The binder covers a patch made mostly of loops on a bacterial putative hydrolase, with a short stretch of helix at one edge. The patch offers exposed backbone, proline rings and several charged side chains. The binder is a 90-residue minibinder that meets it with two helices.

Target sequence: MQIETDTHTHTISSGHAYSSLAENVAAAKAAGIKLMAMTDHAPSMPGAPHLWHFGNLKVVPRIIDGVGVLRGVEANICHIDGEIDVPEKLVKQLDLVIGSLHEPIFAPNDEKTNTQALINAMKNGLVDVIGHPGNPNYPIDINAVVEAAAHYRVLIELNNSSFLGSRRGSHKNCLAIAEAARDSGTWITLGSDSHIAYTVGQFAECIDIIEQVQFPLERLVSTHAGKLLDFLAERGKTTMGEYHQLR

Starting binder: MTEKQKKYRKIFKELYKELTELAKIAMFLGNDEETKEILEEIQGLQRALNQKVLEGFTDEEASELVLYVTKKMIEIISKLEKKIEEAEKQ

Every structure and every effect on binding described here is computed, not measured. Each variant is built on the running best, initially the starting binder, and compared with it. Mutations always refer to the binder.

## Variant 1

Q: What do Q43S and Q51R, both on helix 2, do to the design?

A: The variant ranks far worse. In the starting binder, Q43 hydrogen-bonds to target E103 and rests against target A107, while Q51 hydrogen-bonds to target N109 and D110. Serine may be too short, and arginine too long, to replace these amides. The model cannot place the variant reliably, so its new contacts are unknown.

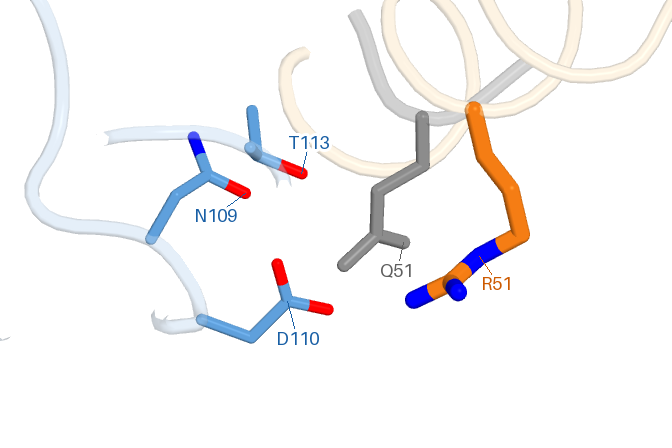
Q51R near target N109, D110 and T113, with the old side chain gray, the new one orange and target residues blue. These views use one predicted model apiece and draw its polar contacts as dashes; the text counts only contacts that most of the models share.

## Variant 2

Q: How does helix 1 take Y16W and K24R?

A: The pair is predicted to impair binding severely. Y16 lies against target H79 and hydrogen-bonds to the backbone of target A107. K24 bonds to the backbone of target S44 and leans on target P46. Arginine keeps the charge, whereas tryptophan adds bulk and lacks the hydroxyl, making it the likelier culprit. No dependable pose emerges to check this.

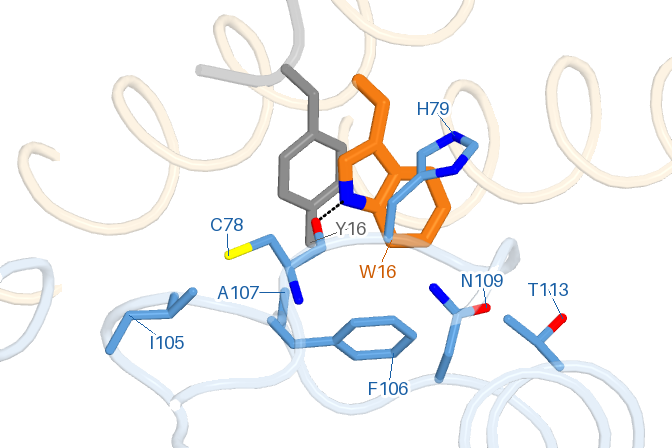
Y16W beside target H79, F106 and A107.

## Variant 3

Q: What follows from K24I on helix 1 with Q46W, N50Y and L54Q on helix 2?

A: The design ranks much worse, and its placement is uncertain. Originally, Q46 touches target A107, N50 bonds to the backbone of target I80, and L54 nestles among target I80, K112, T113 and Q116. The new aromatic rings could crowd the surface, glutamine weakens a nonpolar contact, and isoleucine cannot make K24's hydrogen bond. None can be singled out.

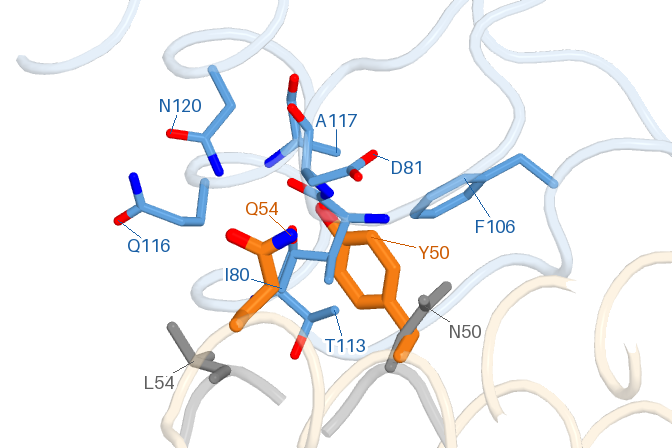
N50Y and L54Q, laid onto the earlier design's pose, near target I80, T113 and Q116.

## Variant 4

Q: How do A23L on helix 1 and Q43H, Q46R and N50M on helix 2 fare?

A: Predicted binding is greatly impaired. A23 only grazes target P104, so leucine might have room there. The other mutations replace amides facing target E103, A107 and I80 with bulkier side chains. Poor fit is plausible, but the modelled complex is too doubtful to show it.

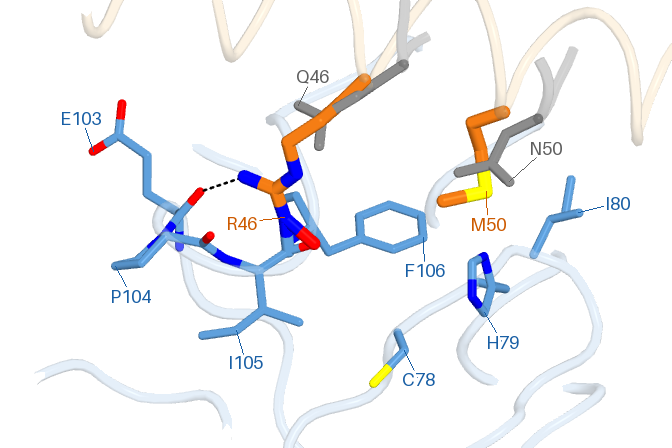
N50M and Q46R near target H79, I80, I105 and F106.

## Variant 5

Q: What happens with K10E and A23Y on helix 1, plus R47Q and L54V on helix 2?

A: This variant ranks better and becomes the running best, carrying all four mutations forward. Y23 sits against target P104, which alanine scarcely reached. Aromatic rings pair well with proline, so this may contribute. Q47 keeps arginine's hydrogen bonds to the target's P108 backbone and N109. V54 still meets target I80, K112 and T113, though not Q116, and position 10 has no lasting contact either way. The gain comes despite N50 losing its bond to target I80 and Q51 its bond to target D110.

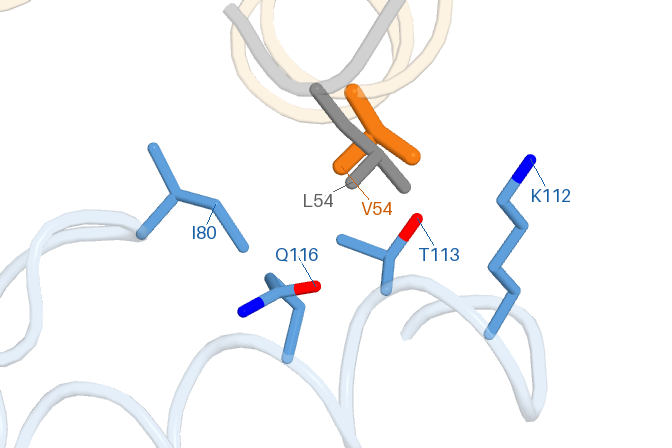
L54V among target I80, K112, T113 and Q116.

## Variant 6

Q: What is the effect of Q46K and N50A on helix 2?

A: Together they rank far worse. K46 trades glutamine's contact with target A107 for a hydrogen bond to the backbone of target I105, and A50 only brushes target H79 and I80. Y23 gains a bond to target E103, but Y16 loses its bonds to the target backbone at I105 and A107, as does Q47 at P108. The new bonds apparently do not repay the lost ones.

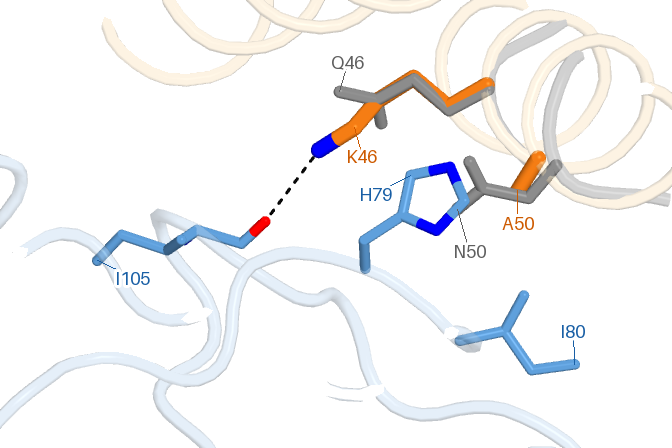
N50A and Q46K near target H79, I80 and I105, with the old binder laid onto the new pose.

## Variant 7

Q: Where do K24I on helix 1 and Q43D on helix 2 leave the design?

A: They leave it ranking much worse, with no trustworthy pose. Isoleucine cannot reproduce K24's bond to the backbone of target S44. Aspartate shortens the side chain that lay against target A107 and brings negative charge near target E103. Repulsion is a possible cause, though the two mutations are not separated.

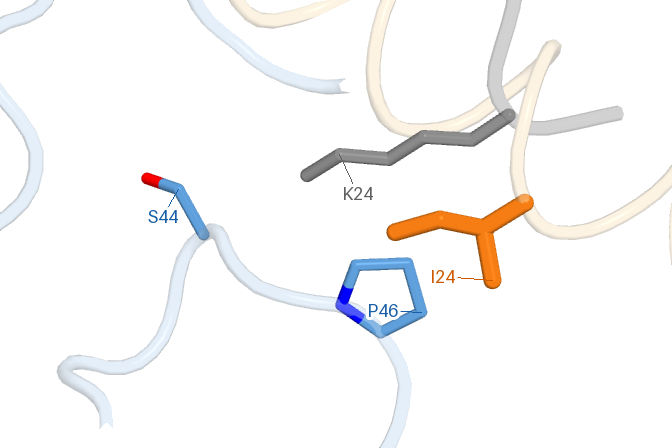
K24I next to target S44 and P46.

## Variant 8

Q: What comes of pairing N50A with E55N on helix 2?

A: The pair is predicted to improve binding, and both mutations join the running best. E55 had no persistent target contact, whereas N55 hydrogen-bonds to target K112. A50 gives up close contact with target I80, perhaps letting the helices settle differently. T20 now bonds to the backbone of target I105 while Y16 loses its bond there, V54 reaches target Q116, and K13 lies closer against target E83. Since N50A is accepted here, Q46K becomes the main suspect in variant 6.

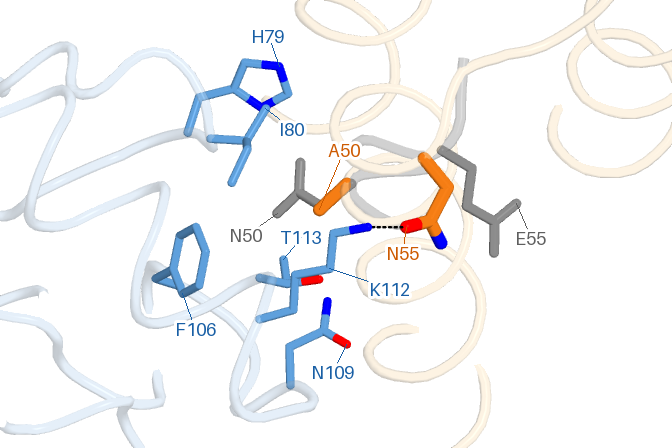
N50A and E55N near target I80, N109, K112 and T113.

## Variant 9

Q: How does the design respond to T20I on helix 1 and Q51E on helix 2?

A: It ranks far worse. I20 touches target I105 but has no hydroxyl to bond with its backbone. E51 hardly reaches target N109, which Q51 both touched and hydrogen-bonded, and its charge may be unwelcome near target D110. Contacts with target E83, P46 and Q116 also loosen. The lost hydrogen bonds plausibly account for the drop.

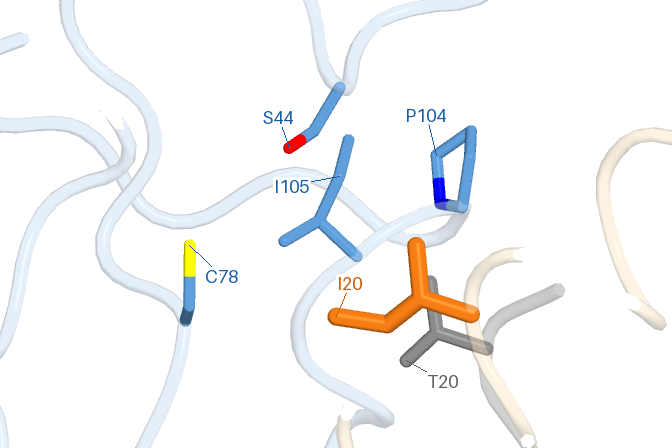
T20I near target S44, P104 and I105.

## Variant 10

Q: What do Q43R and Q51P on helix 2 bring?

A: They bring a large predicted impairment of binding, and the binder's position is unresolved. Arginine puts a longer, charged side chain where Q43 met target A107. Proline removes Q51's bond to target N109 and, lacking a backbone NH, tends to bend a helix. Either could contribute.

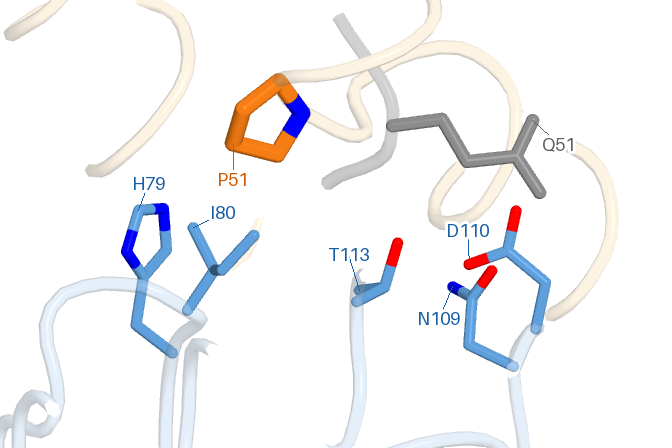
Q51P near target N109, D110 and T113.

## Variant 11

Q: How do K13L and Y16V on helix 1 combine with Q43F and N55D on helix 2?

A: The combination ranks much worse. Leucine cannot form K13's salt bridges with target D81 and E83, and valine lacks Y16's ring and hydroxyl. Phenylalanine adds bulk by target A107. Aspartate could in principle pair with target K112, but without a credible pose no individual effect can be read.

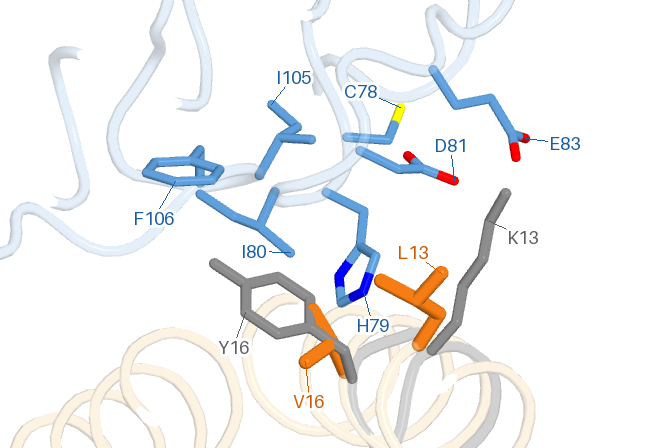
K13L and Y16V, laid onto the earlier design's pose, near target H79, D81 and E83.

## Variant 12

Q: What is predicted for K13R on helix 1 with Q43V on helix 2?

A: Binding is predicted to be badly impaired, and the model settles on no clear arrangement. Arginine keeps the positive charge facing target D81 and E83, but in a broader, flatter group. Valine is shorter than Q43 beside target A107 and less suited to a helix. Keeping the charge is not enough in this pairing, though valine alone could be responsible.

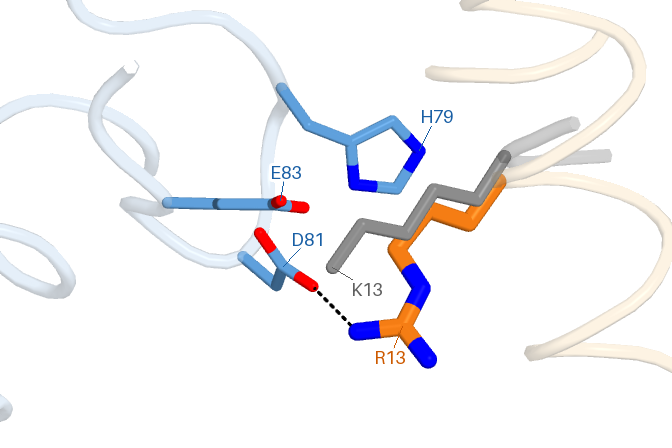
K13R facing target H79, D81 and E83.

## Variant 13

Q: What happens when helix 1 carries K13L and Y16H?

A: The variant ranks far worse. L13 still touches target H79 and D81, and its backbone bonds to H79, but the salt bridges are gone. H16 turns to target F106, giving up tyrosine's contact with H79 and bond to the A107 backbone. New contacts from K17 to target H79 and T20 to target I105 apparently cannot replace these polar anchors.

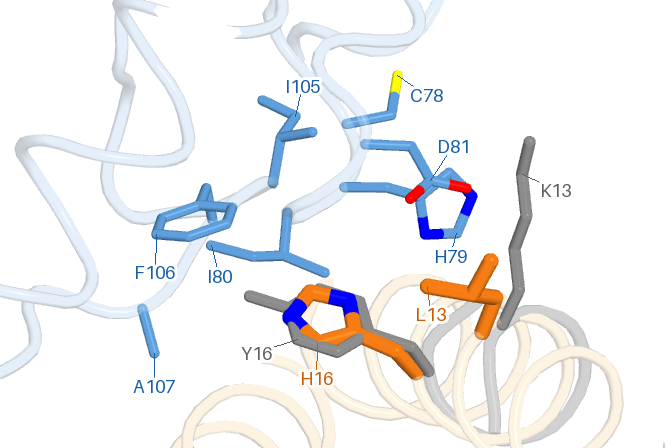
K13L and Y16H near target H79, D81, F106 and A107.

## Variant 14

Q: What results from K24L on helix 1 and Q47R on helix 2?

A: The ranking is essentially unchanged, and the running best stays. L24 keeps the contact with target P46 but drops the bond to target S44. R47 preserves the bonds to target P108 and N109 and also rests against P108. Meanwhile Q43 gains a bond to the target's E103 backbone, and T20 swaps its bond to target I105 for simple contact. Both positions seem to have some freedom, unless opposing effects cancel.

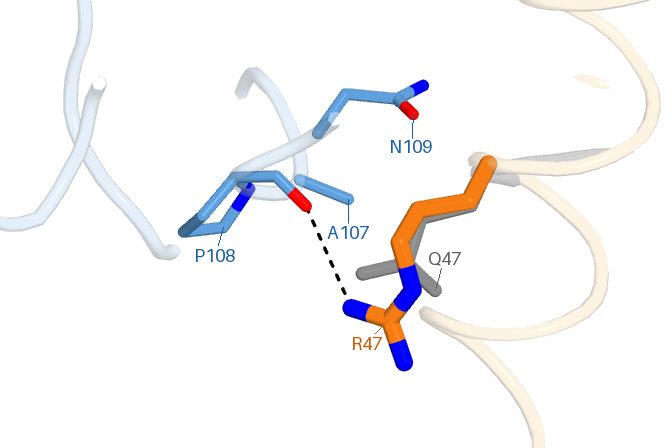
Q47R alongside target A107, P108 and N109.

## Variant 15

Q: How do Y16L and K24N on helix 1 fare with Q46L and Q51N on helix 2?

A: They rank much worse, with no reliable docking. Leucines replace the polar Y16 and Q46, both of which meet target A107. The shorter asparagines may fail to reach target S44 and N109. Since variant 14 tolerates losing the S44 bond, that loss alone is an unlikely explanation.

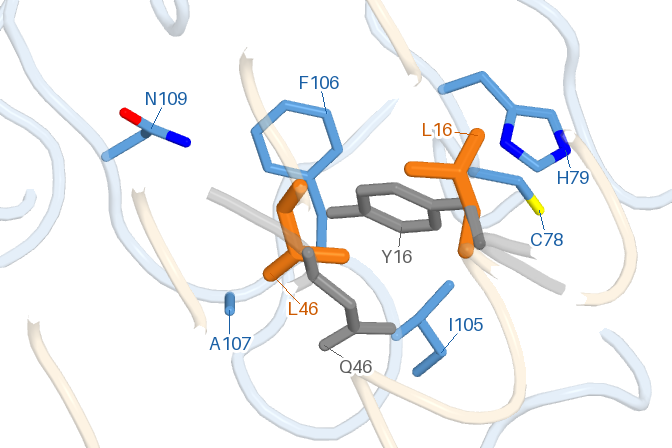
Y16L and Q46L near target H79, F106 and A107.

## Variant 16

Q: What do K13E and Y16F do on helix 1?

A: They are predicted to impair binding heavily. Glutamate puts negative charge opposite target D81 and E83, where lysine formed salt bridges. Phenylalanine keeps a ring for target H79 but lacks the hydroxyl for the target's A107 backbone. Both explanations rest on chemistry, because the pose is uncertain.

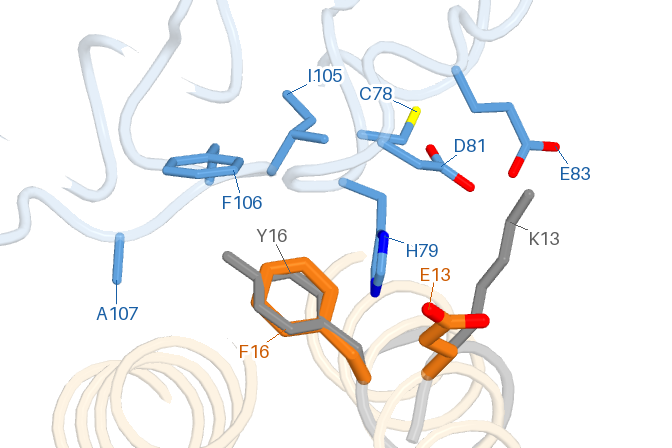
Y16F and K13E near target H79, D81, E83 and A107.

## Variant 17

Q: How does helix 2 take Q43R with V53I?

A: The design ranks far worse. R43 keeps the contact with target A107, adds one with target P108 and forms a salt bridge with target E103. I53 meets target I80 as valine did. Q47 gains contact with target P108, while K13 sits less closely against target E83. These mostly favorable-looking changes do not explain the drop.

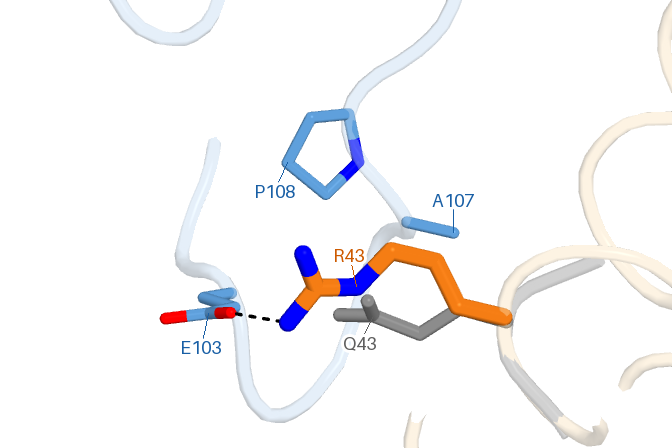
Q43R near target E103, A107 and P108.

## Variant 18

Q: What follows from Y16F and K24S on helix 1, with Q43R and Q51N on helix 2?

A: Predicted binding is strongly impaired, and no convincing pose is found. Phenylalanine removes the hydroxyl serving target A107, arginine enlarges position 43, and serine and asparagine shorten the reach toward target P46 and N109. All but K24S also appear in earlier variants that rank poorly, so the cause cannot be narrowed.

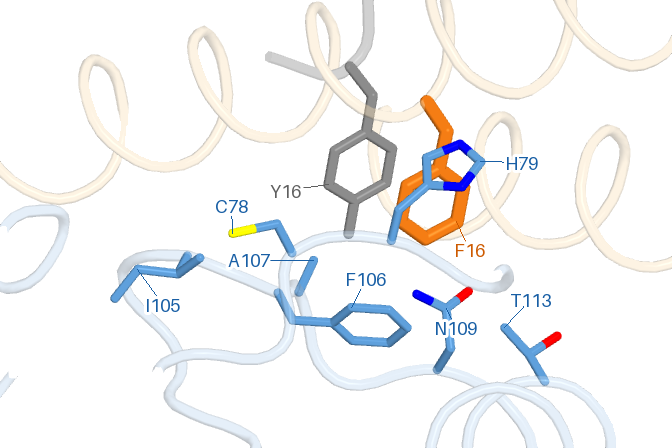
Y16F beside target H79, F106 and A107.

## The overall best design

Variant 8 is the overall best. It carries K10E, A23Y, R47Q, N50A, L54V and E55N, ranks far better than the starting binder, and has a confidently predicted interface.

Final binder: MTEKQKKYREIFKELYKELTELYKIAMFLGNDEETKEILEEIQGLQQALAQKVVNGFTDEEASELVLYVTKKMIEIISKLEKKIEEAEKQ

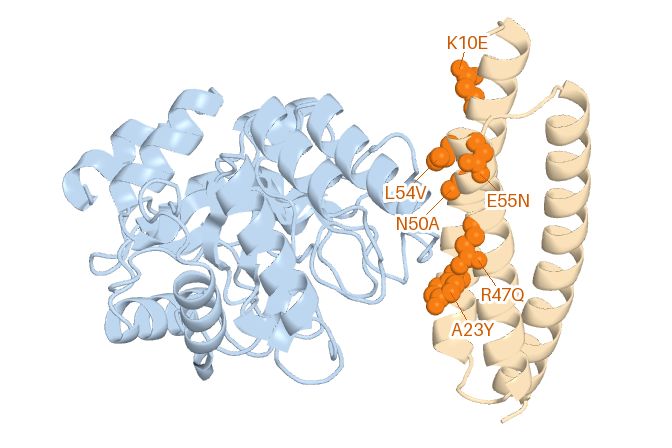
The whole final complex, with the target pale blue, the binder pale orange and side chains that differ from the start as orange spheres.

## What this target wants

On helix 1, the predictions favor lysine at 13 against target D81 and E83, supported by K17 pairing with E83. They favor tyrosine at 16, with a ring for target H79 and a hydroxyl for the A107 backbone, and a small hydroxyl-bearing residue at 20 for the target's I105 backbone. Y23 and M27 cover target P104. Position 24 appears to accept lysine or leucine against target P46.

On helix 2, they favor glutamines at 43 and 46 beside target A107 and at 51 for target N109, with glutamine or arginine at 47. Alanine suffices at 50, compact valines at 53 and 54 cover target I80, and asparagine at 55 bonds to target K112.

The predictions argue against replacing K13, Y16, Q43, Q46 or Q51, and against adding negative charge near the target's acidic residues. Because mutations always come in groups, the evidence for any single position is indirect. Overall, preserving the hydrogen bonds along the target's I105 to N109 loop looks more promising than adding bulk or another salt bridge.